# Mutating a helical minibinder against RsbS

The starting design was an 80-residue helical minibinder modelled against RsbS, a bacterial negative regulator of sigma-B.

Target sequence: MEGVLHAGGTPIVTITGCVIVAIRDDLDDQSVMHLQDELVEEVARRGARGVIIDISALEIVDTFAGRMIGSMAQMARMMNARTILVGMRPAVAMTLVELGMTLVGVETALNADKAMNLIVNDLPPVALAQ

Starting binder sequence: SEEEKLFREAKKDFENILPQLLKQVAKLIGLDKEEAKSPEFRREVALELIKMIEARGGKYFDPYVAAGKEVLREIEAEMQ

Folding the sequences together gives this model.
């Protein structure tokens, strides 16, 4: 574990060339902006090959949270970091299905261990492996 | 009986809806084939579907709640 940073109260951890950020359920506009800035800085500083966004703490994903996650993923991809969302609860996924919402352009995996394996070994996305 | 007929129809509907829901949910979460087939995952989705039906409310949905609970028991039997 190379380092732990707090970005607006959200820890950012870098392991094996991957930046891991755990999303809290109490983020507001200011906290999101600070988190995004801190994430970009850490990816650049480390030359990160991947970003893992862990949303296991979220019981609800509304349109604000969805756009925030999409924005962070887009910024990481612009920095050539493969970005994977992990930890989506089944209840959250069912809400997204019911609302007809997708997280456009966001790759997902079960958890951080699975995501790390995909990034480190340059494996194809899980959904395409069907 | 009329109650038994309503239960069988509700169970058939639940059994038709659940596989398609599982597919969509597994894709969103990013589960692989083995993870998506697991009884643990199927149990969680069935539980959430029952909750959604109960939240919509009313005695009109009672057969669906009962049918969903029976399907849930069948999934849980796989987990022994």

All structures here were computed, and every verdict on binding is a prediction drawn from a modelled interface, not a measurement. Residues numbered up to 80 belong to the binder, and all higher numbers belong to the target.

The binder's first and third helices lay across a largely nonpolar patch of RsbS. On helix 1, L21 and V25 rested against target M94, Q24 against V97, L28 against A93, and I29 against M88, P90 and A93. On helix 3, E44 met P90, E48 met A91 and M94, and M52 met E98, which also formed a salt bridge with R56. The backbones of L28 and G30 hydrogen-bonded to target T108. Further along, L31 and E35 lay against L110, D32 and E35 paired with K114, and K33 reached Q130.

Each round mutated the current lead, initially this design, and was compared with it.

## Round 1: I29V+E48L

I29, at the end of helix 1, touched target M88, P90 and A93, while E48 on helix 3 lay against A91 and M94. The variant ranked higher and became the current lead.

V29 kept only P90, but L48 covered P90, A91 and M94, and V25 also reached P90. The backbone hydrogen bonds from L28 and G30 to T108 disappeared, as did the D32 salt bridge, and G30 formed a backbone-to-backbone hydrogen bond with target L110. Leucine probably suited this nonpolar surface better than a charged glutamate, although neither mutation was tested alone.

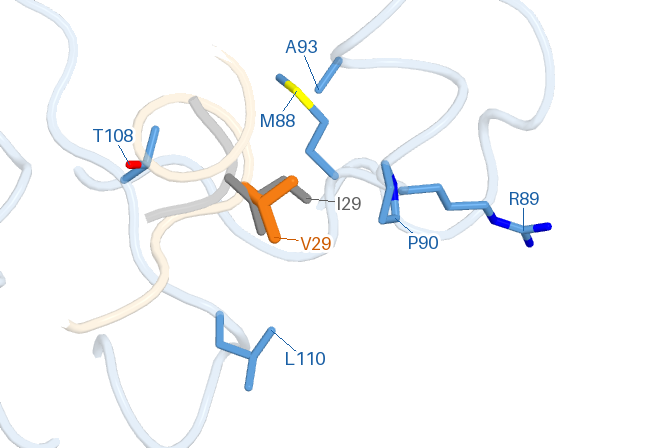
I29V near target M88, P90, A93 and L110, with the old side chain in gray, the new one in orange and target residues in blue. Only one of the repeated predictions is pictured each time, with dashes for its possible hydrogen bonds; only those that persist from model to model count as bonds in the text.

## Round 2: V29Y+E35K

V29 sat against target P90, and E35 on helix 2 formed a salt bridge with K114. The variant ranked far lower.

It could not be placed reliably on the target. Tyrosine may have been too bulky beside P90, and lysine would have put a positive charge opposite K114. Either could have been responsible.

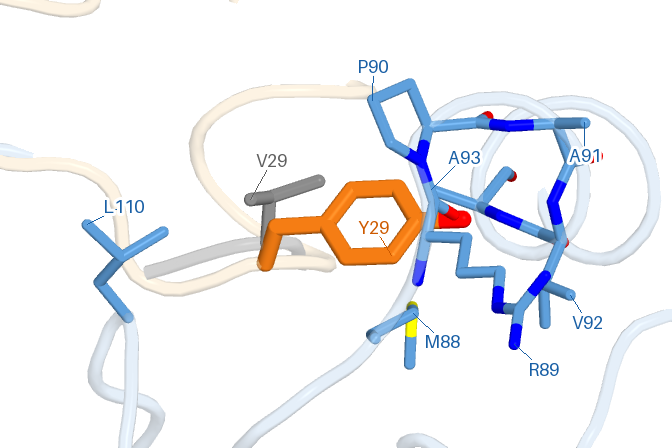
V29Y overlaid on the earlier design's pose, near target M88, P90 and A93.

## Round 3: G30A+E44F

G30, in the loop after helix 1, hydrogen-bonded to the backbone of target L110, and E44 on helix 3 contacted P90. The modelled interaction became much weaker.

No dependable binding pose emerged. Glycine permits close backbone approaches and turns that even alanine can hinder, but the large ring introduced at position 44 was another possible cause.

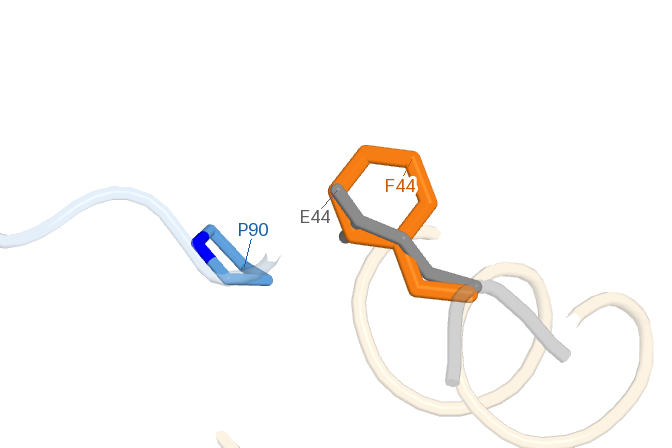
E44F overlaid on the earlier design's pose, beside target P90.

## Round 4: K27E+R56V

K27 on helix 1 made a backbone hydrogen bond to target T108, and R56 on helix 3 paired with E98. This combination ranked far below the current lead.

Its position on RsbS was uncertain. Valine could not keep the salt bridge, and glutamate reversed the charge at position 27. Because the K27 hydrogen bond used the backbone, the contacts did not directly explain any effect there.

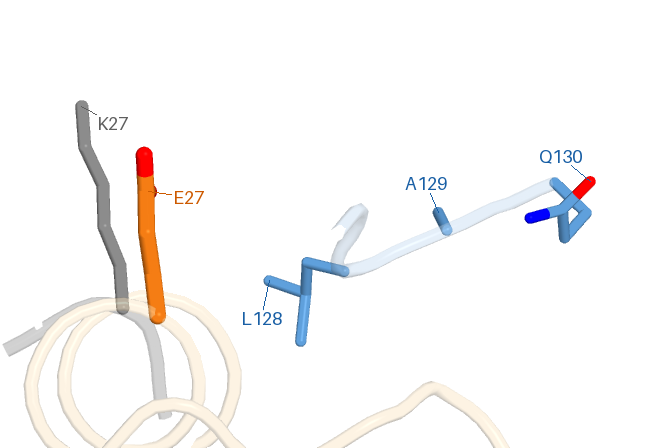
K27E near target L128, A129 and Q130.

## Round 5: L21I+A36K

L21 on helix 1 contacted target M94 and V97, whereas A36 on helix 2 had no consistent contact. The modelled interaction got weaker.

I21 retained M94 but lost V97, and K36 reached Q130. Isoleucine branches closer to the backbone than leucine and may have fitted the patch less well, a cost that the new peripheral contact apparently did not offset.

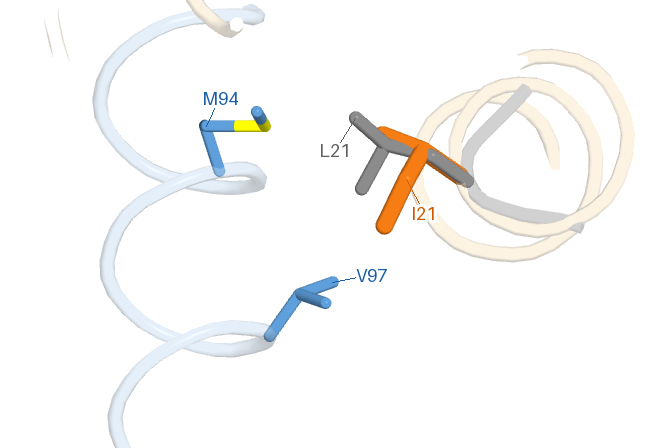
L21I beside target M94 and V97.

## Round 6: V29Q+L31V

V29 rested on target P90, and the loop residue L31 only grazed L110, V126 and L128. The ranking fell sharply.

The prediction settled on no clear pose. Glutamine, like the earlier tyrosine, brought extra length and a polar group to a site that seemed to prefer a compact aliphatic residue. Shortening L31 may also have disturbed the loop.

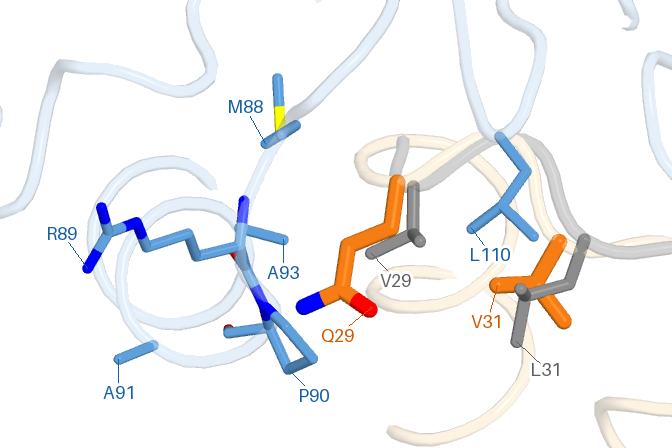
V29Q and L31V overlaid on the earlier design's pose, near target M88, P90, A93 and L110.

## Round 7: L18F+Y60E

Neither L18 on helix 1 nor Y60 on helix 4 touched the target consistently. The variant ranked higher, and both mutations were carried forward in the current lead.

F18 and E60 also stayed clear of RsbS, and the salt bridge between R56 and target E98 was lost. The contacts therefore did not explain the gain, which may have come from changes within the binder's own fold. That salt bridge was evidently dispensable in this design.

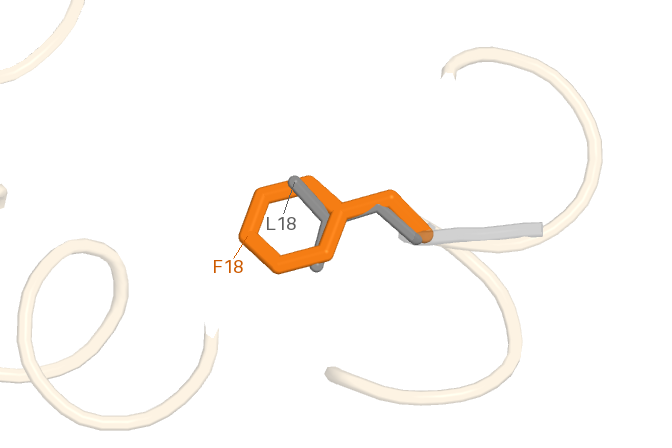
L18F, with no target residue close enough to be drawn.

## Round 8: G30L+K33W

G30 held the backbone hydrogen bond to target L110, while K33 on helix 2 brushed A129. The modelled interaction weakened greatly.

No trustworthy pose was obtained. Leucine may have crowded the meeting of the two backbones, though the bulky tryptophan could also have contributed.

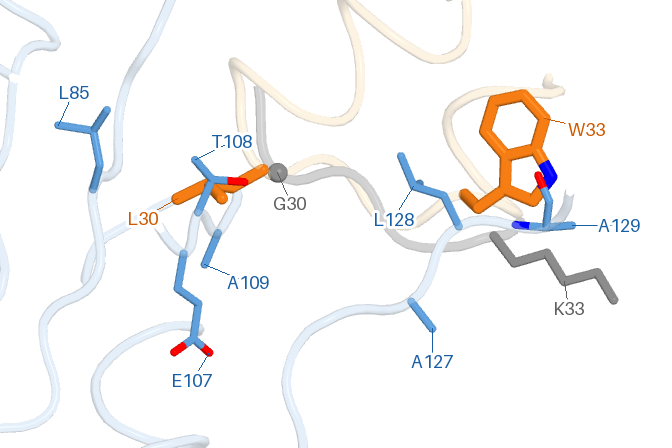
G30L and K33W overlaid on the earlier design's pose, near target T108, A109 and A127 to A129.

## Round 9: L28G+L48T

L28 on helix 1 nestled against target M88, A93 and L103, and L48 covered P90, A91 and M94. The variant ranked far lower.

G28 made only faint contact with M88 and T108. T48 kept A91 and M94 but lost P90, while L49 settled against M94. Both mutations removed nonpolar bulk from the center of the interface, which probably left it poorly filled. Glycine may also have loosened the helix.

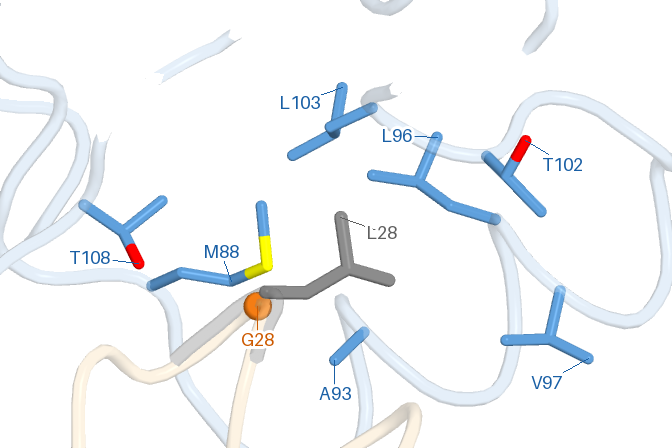
L28G near target M88, A93, L103 and T108.

## Round 10: K23H+G30M

K23 on helix 1 had marginal contact with target Q130, and G30 was paired with the L110 backbone. The result ranked well below the current lead.

The complex had no reliable geometry. Since K23 contributed little contact, losing the glycine was the likelier cause, but this pair could not establish that.

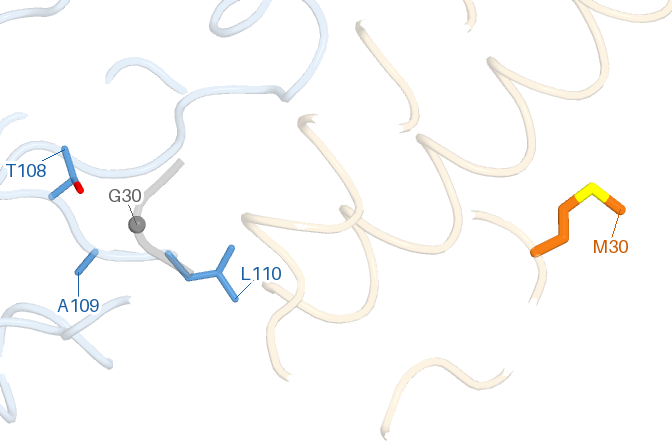
G30M overlaid on the earlier design's pose, beside target T108, A109 and L110.

## Round 11: Q24I+G30F

Q24 on helix 1 lay against target V97, and G30 hydrogen-bonded to L110. The modelled interaction was much weaker.

The binder's placement was again unresolved. Isoleucine was chemically plausible next to a valine, but any benefit could have been hidden by a phenyl ring forced into the tight loop contact.

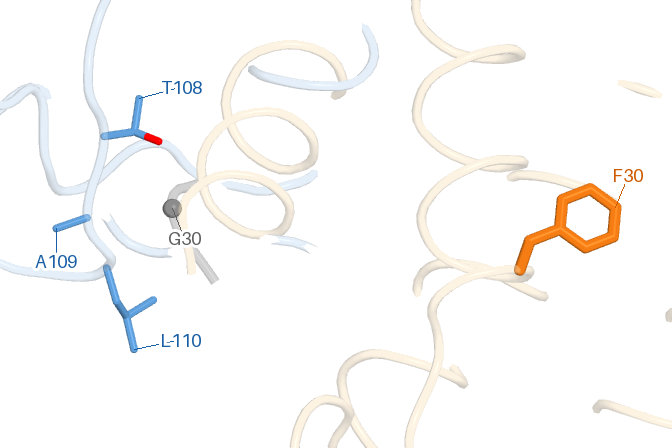
G30F overlaid on the earlier design's pose, beside target T108, A109 and L110.

## Round 12: D32F+L48M

The loop residue D32 skimmed target K114 and V126, while L48 sat on P90, A91 and M94. The variant dropped far down the ranking.

No convincing pose was found. Methionine preserved the nonpolar character of position 48 but changed its shape, and phenylalanine replaced a charged loop residue with a large hydrophobic one. The earlier contacts did not reveal which mattered more.

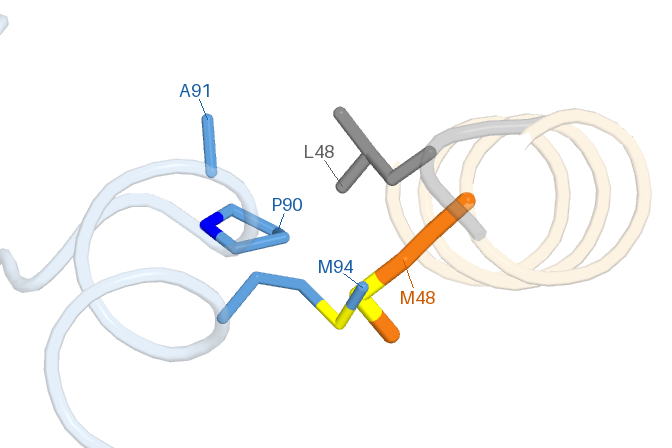
L48M overlaid on the earlier design's pose, against target P90, A91 and M94.

## Round 13: L28F+E35R

L28 contacted target M88, A93 and L103, and E35 formed the salt bridge with K114. The pair ranked far lower.

F28 kept the leucine's partners and extended to L96, V97 and T102. R35 lost the salt bridge and made only glancing contact with L110 and K114. Placing like charges together was a plausible penalty, as in round 2, and the ring's wider reach did not necessarily mean a better fit.

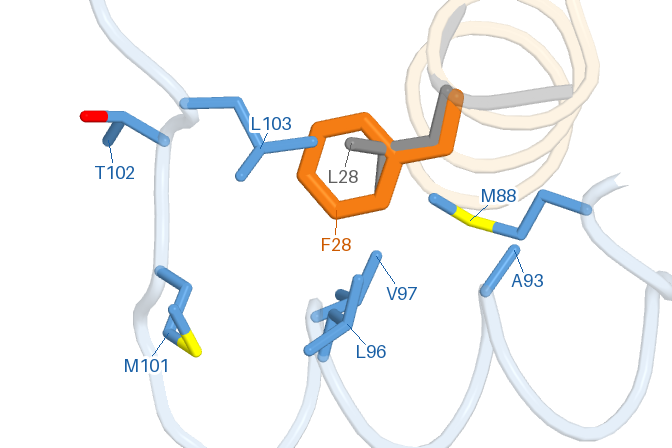
L28F among target M88, A93, L96, V97, T102 and L103.

## Round 14: K23R+L28Y

K23 lightly touched target Q130, and L28 occupied the site formed by M88, A93 and L103. The modelled interaction got weaker.

R23 made fuller contact with Q130. Y28 touched M88, A93, L96 and V97 and hydrogen-bonded to the backbone of M101, but lost L103. With both aromatic variants ranking lower, the site seemed to suit leucine's shape better than a ring, although each had carried a second mutation.

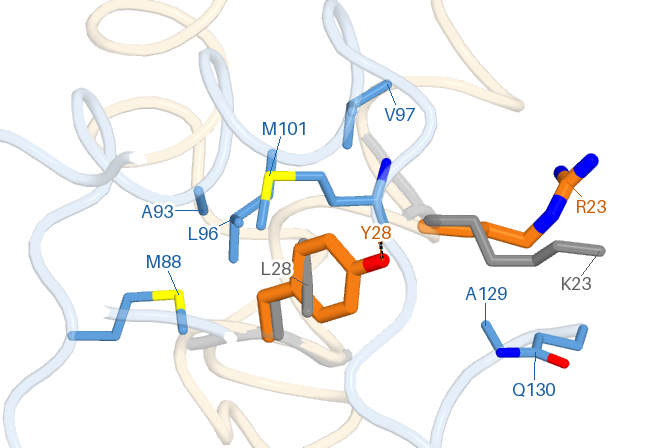
L28Y and K23R near target M88, A93, L96, V97, M101 and Q130.

## Round 15: A26I+G30L

A26 on helix 1 had no stable target contact, and G30 bonded to the backbone of target L110. The variant ranked far lower.

It lacked a well-defined pose. Leucine at position 30 had now given this result with two different partner mutations, pointing toward the glycine replacement as the shared cause.

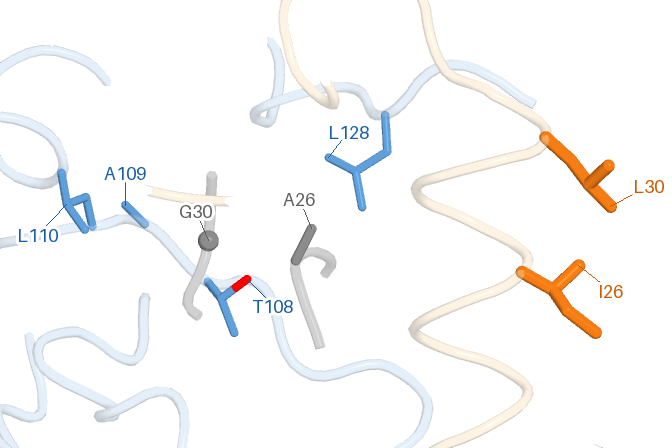
G30L and A26I overlaid on the earlier design's pose, near target T108, A109, L110 and L128.

## Round 16: G30M

G30, with its backbone hydrogen bond to target L110, was the only residue changed. The modelled interaction became far weaker.

This mutation alone was enough to leave the binder without a reliable pose. Together with the alanine, leucine and phenylalanine variants, it suggested that the loop needed either glycine's backbone freedom or its lack of a side chain to lie against L110.

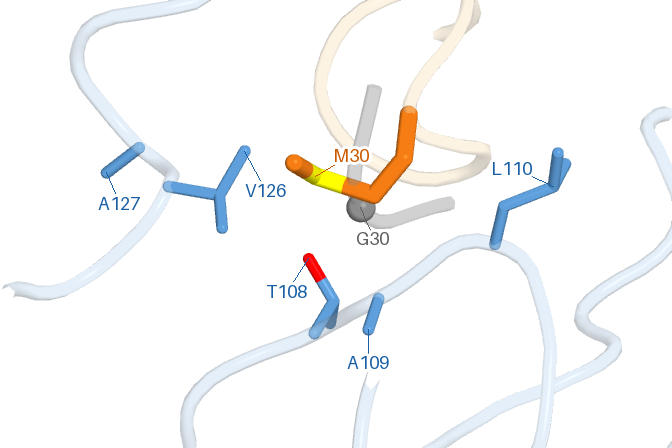
G30M near target T108, A109, L110 and V126.

## Round 17: G30Q+M52K

G30 paired with target L110, and M52 on helix 3 leaned on E98. The variant ranked far behind the current lead.

Its docking was uncertain. Lysine might have paired with E98, but the glycine replacement prevented a fair assessment. A polar side chain at position 30 appeared no more acceptable than the nonpolar ones.

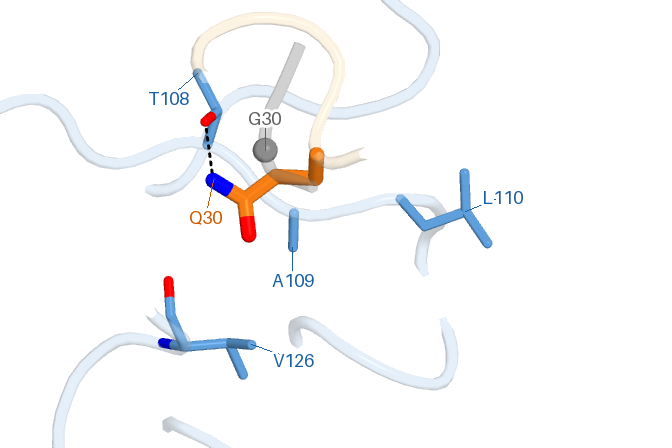
G30Q near target T108, A109, L110 and V126.

## Round 18: L49R

L49 on helix 3 made only slight contact with target M94. The modelled interaction got stronger, and this variant became the current lead.

R49 remained in marginal contact with M94, while K27 gained a hydrogen bond to the backbone of target V106. The improvement belonged to this single mutation, but its local contacts did not explain it. Arginine may have acted indirectly, by slightly changing how the helices sat.

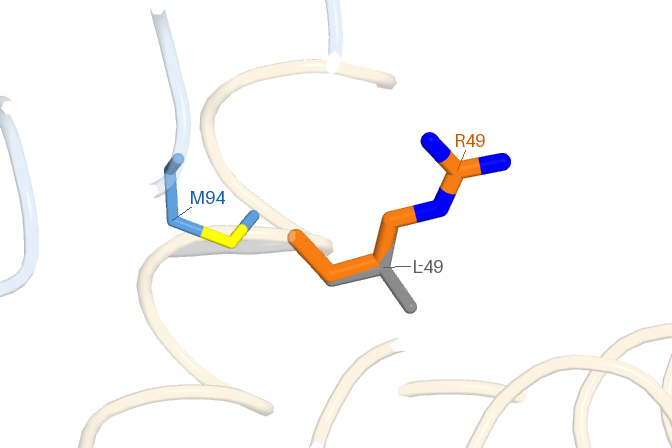
L49R beside target M94.

## Round 19: L28K+L48A

L28 lay against target M88, A93 and L103, and L48 against P90, A91 and M94. The variant ranked far lower.

K28 touched A93, L96 and V97 and hydrogen-bonded to the M101 backbone, but lost M88 and L103. A48 lost P90, as did V29, although V25 gained it. The backbones of K28 and G30 bonded to T108, and L31 met L110, while the K27–V106 and G30–L110 hydrogen bonds disappeared. A charge in the nonpolar site and a smaller residue over P90 probably both reduced the fit.

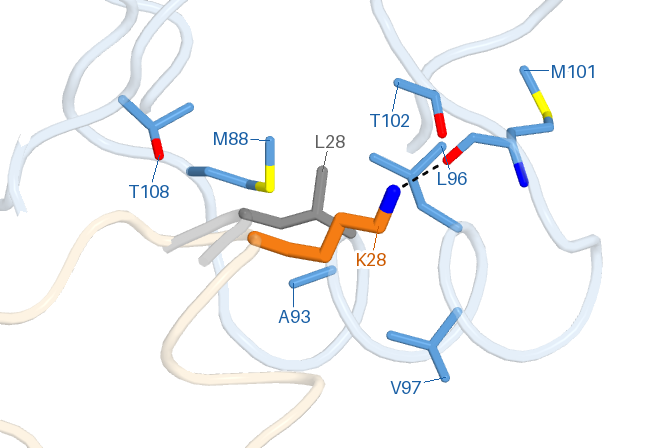
L28K near target M88, A93, L96, V97, M101 and T108.

## The final design

The best design came from round 18 and carried L18F+I29V+E48L+L49R+Y60E. It ranked far higher than the starting design, and its interface was predicted with confidence.

Final binder sequence: SEEEKLFREAKKDFENIFPQLLKQVAKLVGLDKEEAKSPEFRREVALLRIKMIEARGGKEFDPYVAAGKEVLREIEAEMQ

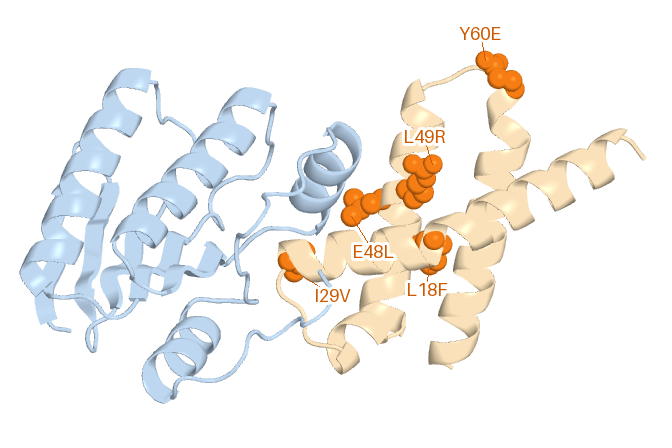
The final complex, with the target in pale blue, the binder in pale orange and side chains that differ from the start as orange spheres.

## What the predictions favor against RsbS

The predictions favor well-fitted aliphatic side chains over the target's nonpolar patch. These are L28 against M88, A93 and L103, a compact V29 against P90, and L48 across P90, A91 and M94. Binder L21, V25 and M52 complete the cover of M94, with Q24 on V97 and E44 on P90.

Beside this patch, they favor glycine at position 30, whose backbone pairs with target L110, and an acidic residue at position 35 facing K114. K27 adds hydrogen bonds to V106 and T108. R49 and the F18 and E60 pair are also favored, for reasons the contacts leave unexplained.

The clearest thing to avoid is a side chain at position 30. Variants also ranked lower with glycine, lysine or a ring at 28, a longer polar residue at 29, a positive charge at 35, or threonine, alanine or methionine at 48. Those mutations were all tested in pairs, so their individual costs are less certain.